Swapping nanobody side chains against a PRC-barrel protein

The target was a PRC-barrel domain-containing protein from Candidatus Thermoplasmatota.

Target sequence: MEEASNSLIGKTVLNTKGTIIGIIEKSIKDAVSGEIVSVLIKPSKETNLQKYTVTELGEIIFPFASLSSVKDVVIIEETLN

Starting nanobody, numbered sequentially along the chain: QVQLVESGGGLVQAGGSLRLSCAASGSNLKIVTMGWYRQAPGKQREVVATSGIGGGTSYADSVKGRFTISRDNDKNTVDLQMNNLKPEDTADYYCRALVDESPHSLFVYWGQGTQVTVSS

Predicted complex (target, then binder):
Amino acid sequence: MEEASNSLIGKTVLNTKGTIIGIIEKSIKDAVSGEIVSVLIKPSKETNLQKYTVTELGEIIFPFASLSSVKDVVIIEETLN
Amino acid sequence: QVQLVESGGGLVQAGGSLRLSCAASGSNLKIVTMGWYRQAPGKQREVVATSGIGGGTSYADSVKGRFTISRDNDKNTVDLQMNNLKPEDTADYYCRALVDESPHSLFVYWGQGTQVTVSS
């Protein structure tokens, strides 16, 4: 049974060019409000981690407010600036 | 539930030192990251220093060389040694812990904050 906060877990993450970045494995939530602050993405082997903020465990951390969700995938925008 | 208690704040002259301490308590704590954040009046909260479970540390550029974070995983404490303090370091300092509490979520806990005032 899927909870609302788990709706992102397991979704494939793509950039705006359609490249597979990884899979969402966890969320980071504020303990008081319960709001999702960020997601943790397990990167694909081919993903260039230098473009992203990465945790000590090698997971990509990305702000929840910057995500777009379309069915089974999540799209992140990579800023050229 | 996780509870964070900060101590060590106060008033200090520029060039002085302070040591902040934060203790985490609770049952079966699985703390991934502990760190210090600060918020000056009228500004957004910013990261000062973090310490990960593997011993990795990170510092804001504005405090590198002056502040040192240290973590004791046995006591679940994190300290921030602040040297050569400047008036721009004046802020409320908050302890933050990222805790692994469920299969799909990490949870962010904040302390109540401790005030640091650096007089010129």
């Amino acid at each position: 049974m899927e909870e609302a906060s788990n709706s992102l877990i397991g979704k494939t993450v793509l950039n705006t060019k359609g490249t597979i970045i990884g899979i969402i494995e966890k969320s980071i939530k504020d303990a008081v409000s319960g709001e999702i602050v960020s997601v943790l993405i397990k990167p694909s082997k081919e993903t260039n981690l230098q473009k992203y903020t990465v945790t000590e465990l090698g997971e990509i951390i990305f702000p929840f407010a910057s995500l777009s969700s379309v069915k089974d995938v999540v799209i992140i925008e990579e800023t050229l600036n | 539930q996780v509870q964070l208690v900060e101590s060590g704040g106060g008033l200090v002259q520029a060039g002085g030192s302070l040591r902040l301490s934060c203790a985490a308590s609770g049952s079966n704590l699985k703390i991934v990251t502990m760190g210090w954040y600060r918020q000056a009046p009228g500004k957004q909260r910013e990261v000062v220093a973090t310490s990960g479970i593997g011993g990795g540390t990170s510092y804001a550029d504005s405090v590198k060389g002056r502040f040192t974070i240290s973590r004791d995983n046995d006591k679940n404490t994190v300290d921030l040694q602040m040297n050569n303090l400047k008036p721009e370091d004046t802020a409320d300092y908050y302890c933050r812990a990222l805790v692994d509490e469920s299969p799909h979520s990490l949870f962010v806990y904040w302390g109540q904050g401790t005030q640091v005032t650096v007089s010129s």

Every structure and binding outcome described here was computed, not measured.

The first variant was Gly54→Ser + Gly55→Leu + Leu106→Val + Val108→His. The CDR2 glycines had only grazed target Glu56. In CDR3, Leu106 had rested against target Lys26, Ile28 and Leu40, and the main chain at 106 and 108 had hydrogen-bonded to that of target Ser27, Lys29 and Ala31. Predicted binding was greatly diminished. No reliable bound structure emerged, so no single swap could be blamed.

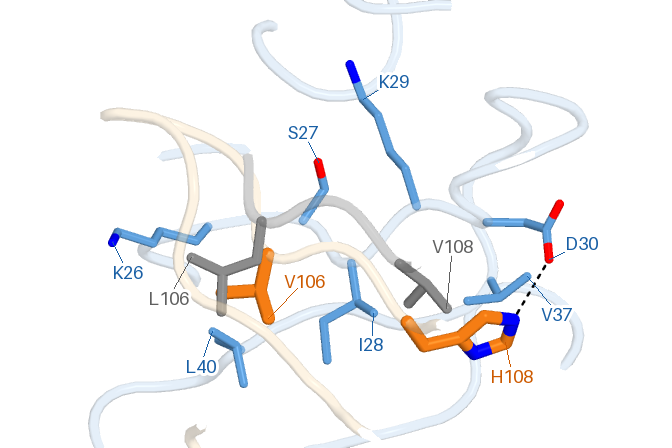
Leu106→Val and Val108→His beside target Lys26 through Asp30, Val37 and Leu40, with old side chains gray, new ones orange and target residues blue. These views use one predicted model apiece and draw its polar contacts as dashes; a bond that most other predictions lack is treated as absent in the text.

Phe107→Leu + Tyr109→Glu replaced two CDR3 rings, the first lying against target Lys29 and Ala31, the second against Ala31. For modelled binding, this was very harmful. Again the nanobody could not be placed with confidence. Flat rings may cover this exposed surface better than leucine or glutamate.

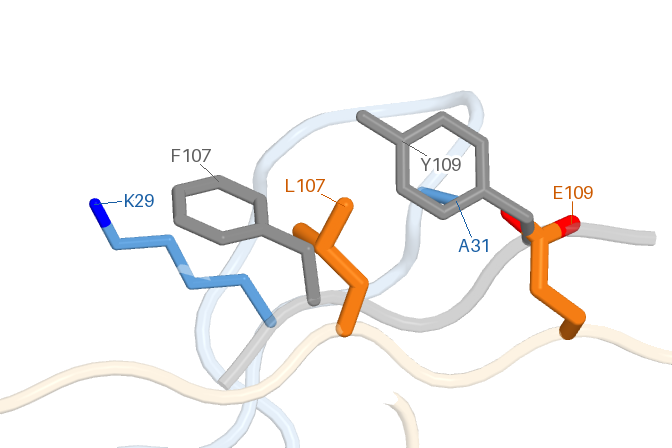
Phe107→Leu and Tyr109→Glu near target Lys29 and Ala31.

In Val32→Arg + Gly56→Asn, the CDR1 valine had made no lasting contact, while Gly56 had hydrogen-bonded through its backbone to target Glu56. The variant's predicted affinity increased greatly, and it became the incumbent. Arg32 formed a salt bridge with target Glu59, and Asn56 both leaned on and hydrogen-bonded to target Glu56, although binder Ser105 lost its bond to target Ser27. A long cation and a hydrogen-bond donor plausibly suited this acidic patch.

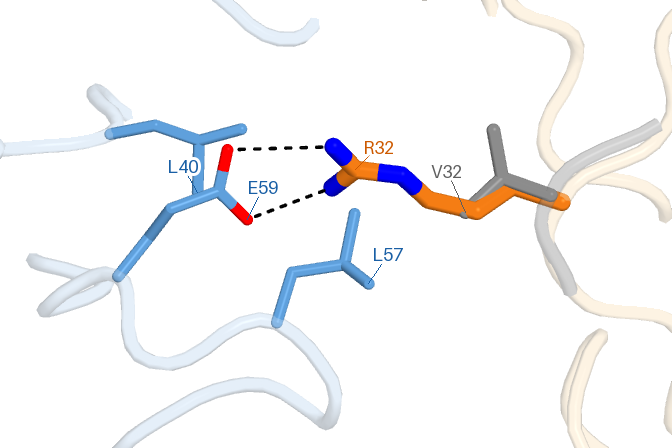
Val32→Arg with target Leu40, Leu57 and Glu59.

Gly55→Ala + Ser105→Phe altered two light contacts, CDR2's with target Glu56 and CDR3's with target Ser27 and Lys29. Following these swaps, computed binding was reduced. Phe105 settled against target Ser27, Lys29 and Ile36, and Arg32 gained a salt bridge to target Glu56, but binder Gly54 and Asn56 lost their bonds to that glutamate. Glycine allows unusual backbone angles, so alanine may have distorted the loop.

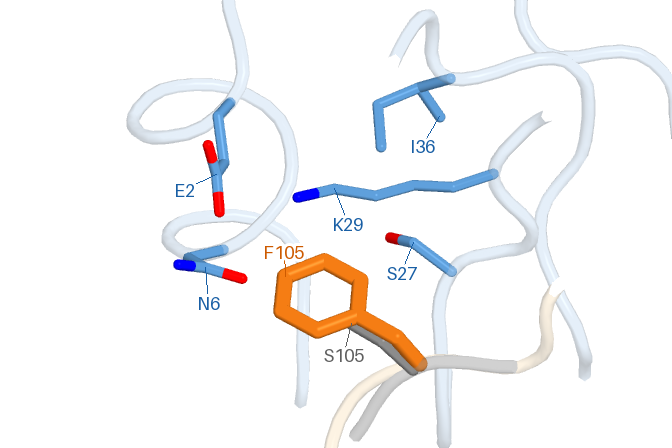
Ser105→Phe near target Ser27, Lys29 and Ile36.

Next came Ser105→Ile + Leu106→Tyr, where the serine had brushed target Ser27 and Lys29 and the leucine had pressed on target Lys26 and Ile28. Expected binding was sharply diminished. Ile105 lay against target Lys29, and Tyr106 kept the main-chain pairing and also reached target Leu40, while binder Asn56 lost a hydrogen bond to target Glu56. These contacts did not explain so large a drop.

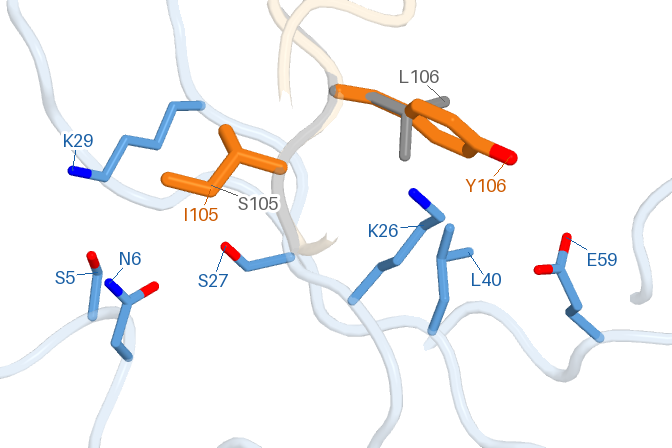
Leu106→Tyr and Ser105→Ile around target Lys26, Ser27, Lys29 and Leu40.

Arg32→Tyr + Gly55→Asp replaced the salt-bridge partner of target Glu59 and the glycine skimming target Glu56. For predicted binding, the pair was severely harmful. Tyr32 touched target Leu57 and hydrogen-bonded to Glu59, Asp55 found no partner, and binder Gly54 and Asn56 lost hydrogen bonds to target Glu56. Removing a positive charge and adding a negative one probably worked against this acidic surface.

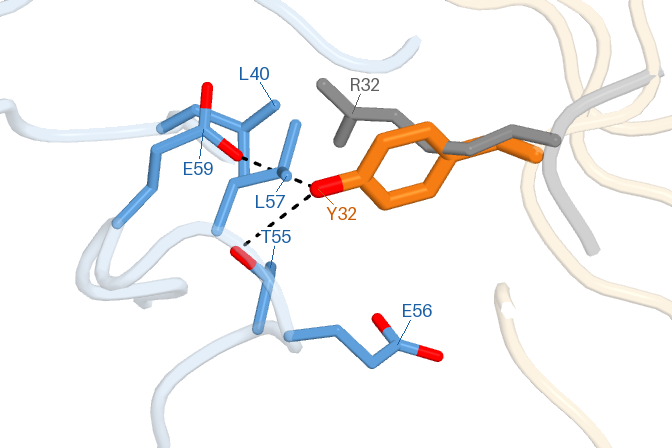
Arg32→Tyr beside target Glu56, Leu57 and Glu59.

Arg32→Leu + Phe107→Tyr changed the same arginine, along with the ring covering target Lys29 and Ala31. The variant's computed affinity decreased steeply. Tyr107 kept both contacts, whereas Leu32 no longer engaged the target, making the missing salt bridge the likelier cause.

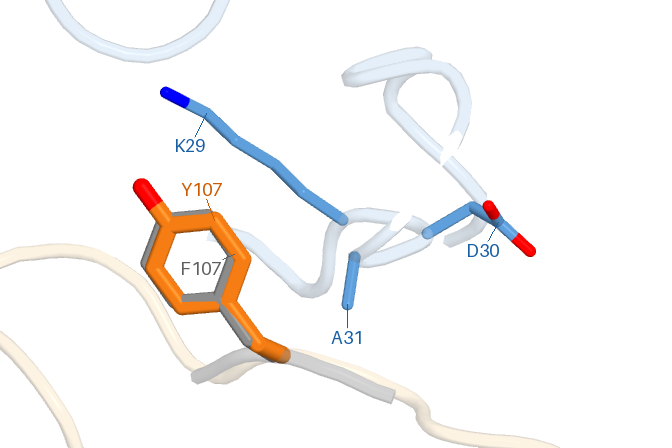
Phe107→Tyr over target Lys29, Asp30 and Ala31.

His104→Tyr + Phe107→Tyr paired that ring swap with another in CDR3. His104 had touched target Ile9 and hydrogen-bonded to the backbone of target Glu25 and Ser27. Following the swaps, predicted binding was essentially unaltered, and the incumbent stayed. Tyr104 lost only the Glu25 bond, and Tyr107 kept its contacts. Either ring seemed adequate at each position.

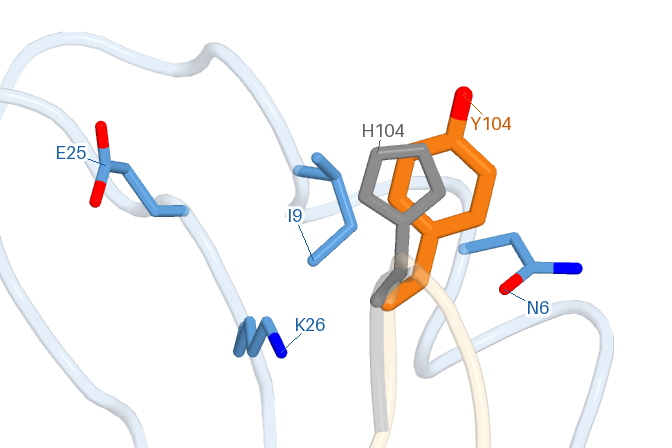
His104→Tyr near target Ile9, Glu25 and Lys26.

In Pro103→Arg + Phe107→Tyr, the CDR3 proline had sat at the fringe of target Glu25 and Lys26, and the phenylalanine on target Lys29 and Ala31. Modelled binding was preserved, with no change of incumbent. Arg103 remained peripheral and formed no salt bridge, so a nearby opposite charge was apparently not enough. Tyr107 again behaved like phenylalanine, strengthening the case against Arg32→Leu earlier.

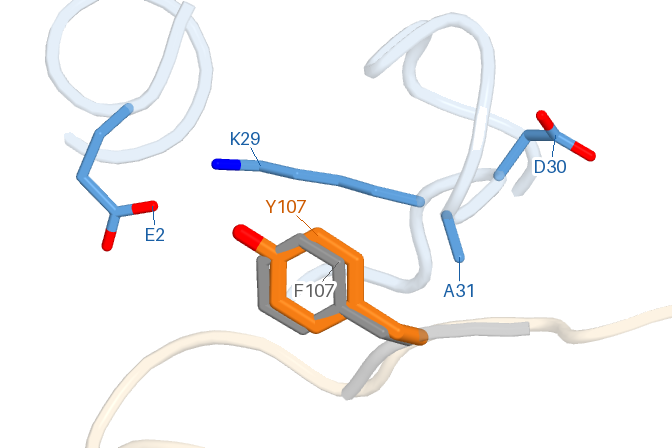
Phe107→Tyr with target Glu2, Lys29, Asp30 and Ala31.

Gly52→Arg + Ser105→Gly involved a CDR2 glycine just reaching target Glu56 and the serine brushing target Ser27 and Lys29. For expected binding, the combination was harmful. Arg52 merely skirted target Thr53 through Glu56, and Gly105 lost contact. Binder Asn56 also lost a bond to target Glu56, Asp100 its salt bridge to target Lys26, and His104 its contact with target Ile9. Added bulk in one loop or flexibility in the other may have shifted the fit.

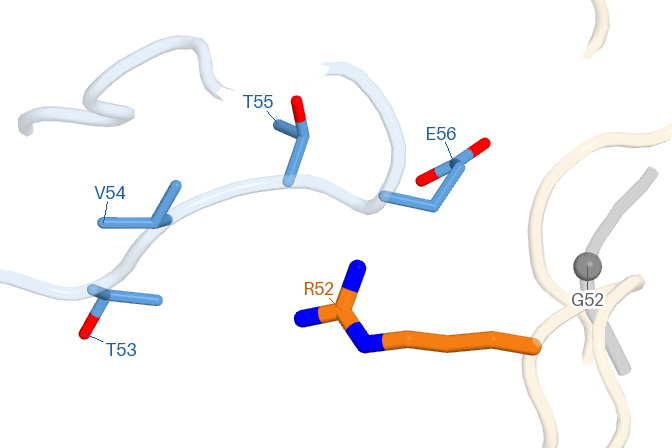
Gly52→Arg alongside target Thr53, Val54, Thr55 and Glu56.

Gly54→Leu + Val108→Ile altered residues that had bonded through their backbones, Gly54 to target Glu56 and Val108 to target Lys29 and Ala31. The variant's predicted affinity increased, making it the incumbent. Those bonds survived, Leu54 now lay against target Glu56, and Ile108 reached target Ile28 and Val37. Binder Asn56 also gained a backbone bond to target Glu56. Both swaps plausibly buried more nonpolar surface, and isoleucine, branched like valine, suits strand pairing.

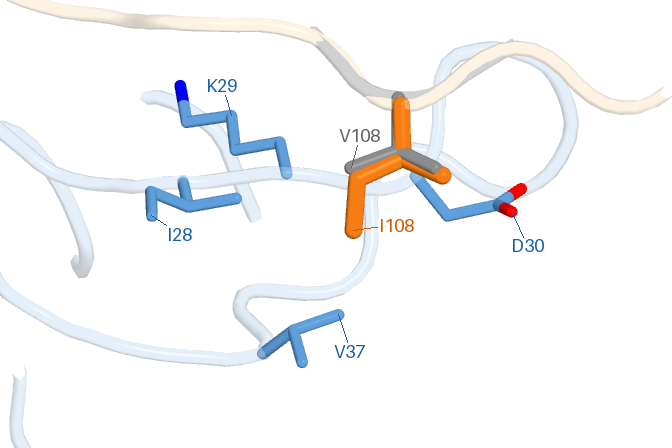
Val108→Ile against target Ile28, Lys29, Asp30 and Val37.

Phe107→Asp + Ile108→Arg put charges where the binder had covered target Lys29 and Ala31 with one side chain and target Ile28 and Val37 with the other. Following this, computed binding was greatly reduced. Arg108 formed a salt bridge with target Asp30 but left Ile28, and Asp107 hardly met the target. Binder Asn56, Ser105 and Leu106 also lost contacts. An exposed ion pair probably could not repay the lost nonpolar packing.

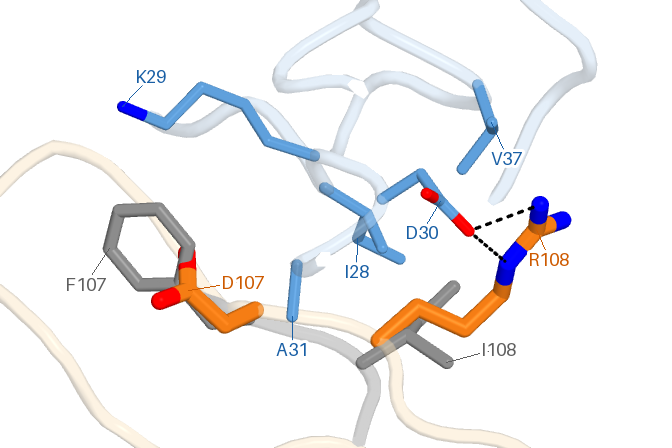
Ile108→Arg and Phe107→Asp near target Ile28 through Ala31 and Val37.

Gly52→Ser + Leu106→Gly changed the glycine near target Glu56 and the leucine then resting on target Lys26 and Leu40. Predicted binding was heavily diminished. Ser52 hydrogen-bonded to target Glu56, but binder Ile53 and Leu54 lost their backbone bonds to it. Gly106 kept only the main-chain pairing. An unfilled hydrophobic patch was a likely cost, perhaps compounded by disturbance of CDR2.

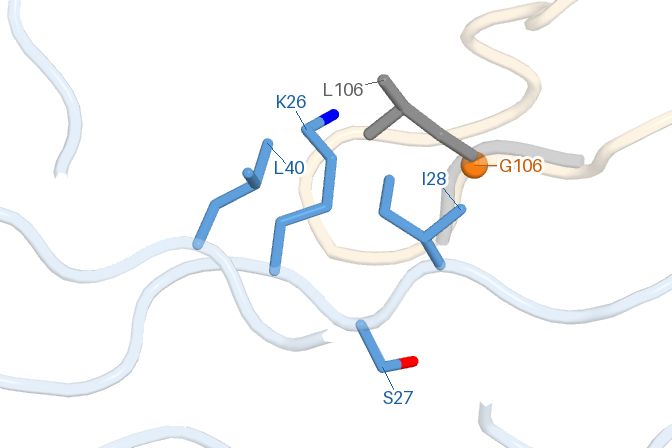
Leu106→Gly with target Lys26, Ser27, Ile28 and Leu40.

Phe107→Tyr + Ile108→Tyr returned to the residues over target Lys29 and Ala31 and target Ile28 and Val37. For modelled binding, this was inconsequential, and the incumbent stood. Both tyrosines kept their predecessors' contacts, though Arg32 slipped off target Leu57. Position 108 seemed to have room for a ring, provided it still covered the nonpolar pair.

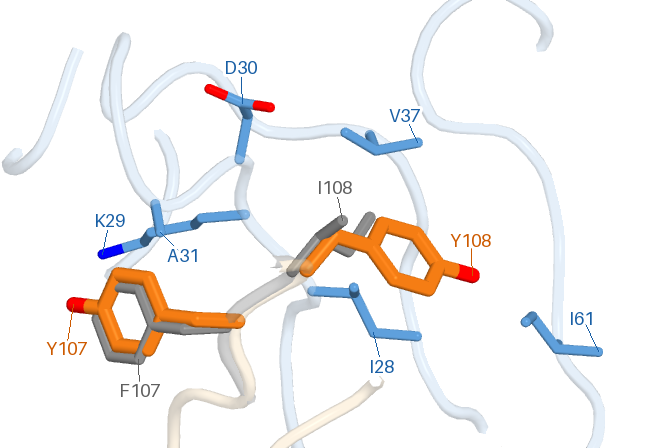
Ile108→Tyr and Phe107→Tyr near target Ile28, Lys29, Ala31 and Val37.

Arg32→Lys + Ser105→Gly + Leu106→Val + Phe107→Leu shortened four side chains. Arg32 had engaged target Leu57 and Glu59, Ser105 had hydrogen-bonded to target Lys29, Leu106 had touched target Lys26 and Leu40, and Phe107 had covered target Lys29 and Ala31. The variant's expected affinity decreased drastically, and no dependable complex was obtained. Val106 and Leu107 had each appeared in an earlier variant with that result, which cast suspicion on both without isolating either.

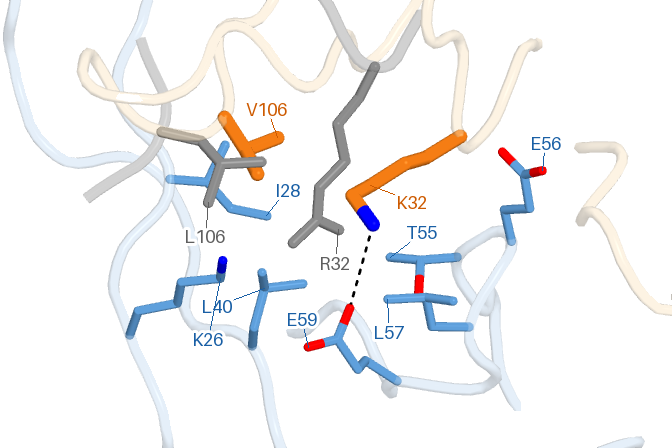
Leu106→Val and Arg32→Lys around target Lys26, Ile28, Leu40, Leu57 and Glu59.

In Thr33→Arg + Ile53→Leu + Asn56→Ser + Ser105→Asp, the CDR1 threonine had lacked a stable contact, Ile53 and Asn56 had hydrogen-bonded to target Glu56, and Ser105 to target Lys29. Following these swaps, predicted binding was enhanced, and the variant became the incumbent. Asp105 formed a salt bridge with target Lys29 and hydrogen bonds to target Ser5 and Ser27. Leu53 and Ser56 maintained the contacts with target Glu56, which Arg33 only approached. A short acid suited the lysine and serines and was the most visible gain, though all four swaps arrived together.

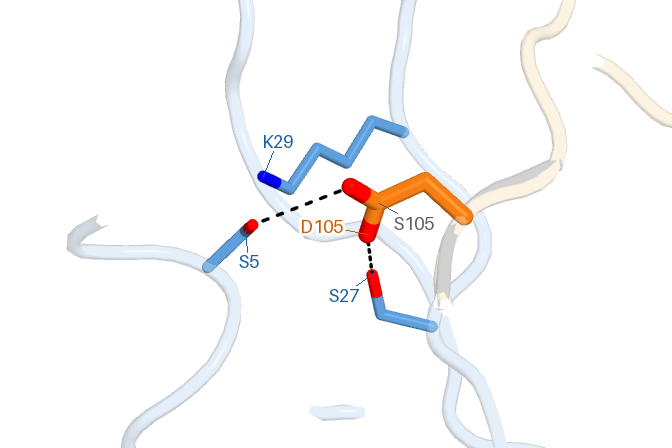
Ser105→Asp with target Ser5, Ser27 and Lys29.

That design was the best overall, with a confidently modelled interface and far better predicted binding than the start. It carried Arg32, Arg33, Leu53, Leu54, Ser56, Asp105 and Ile108.

Final nanobody: QVQLVESGGGLVQAGGSLRLSCAASGSNLKIRRMGWYRQAPGKQREVVATSGLLGSTSYADSVKGRFTISRDNDKNTVDLQMNNLKPEDTADYYCRALVDESPHDLFIYWGQGTQVTVSS

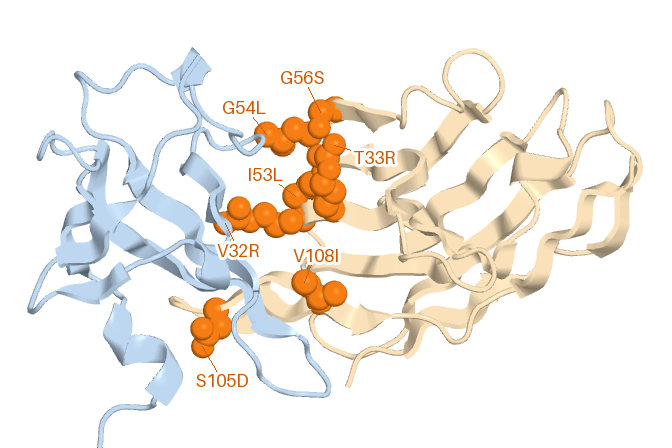
The whole final complex, with the target pale blue, the binder pale orange and side chains differing from the start as orange spheres.

The predictions favored a CDR3 whose backbone at 104, 106 and 108 paired with target Ser27, Lys29 and Ala31. Along it they favored a ring at 104, aspartate at 105, leucine at 106, phenylalanine or tyrosine at 107, and isoleucine or tyrosine at 108, with Leu98, Asp100 and Tyr109 retained. On the target's acidic patch they favored arginine at binder position 32 for Glu59, and a CDR2 wrapping Glu56 with backbone bonds, leucine at 54 and a small polar residue at 56.

Predicted binding fell in every variant that replaced binder Arg32, Gly52, Gly55 or Leu106, removed the ring at 107, put a charge at 108 or 109, or placed glycine or a bulky nonpolar residue at 105. Because swaps always came in groups, these are patterns to avoid rather than proven individual effects.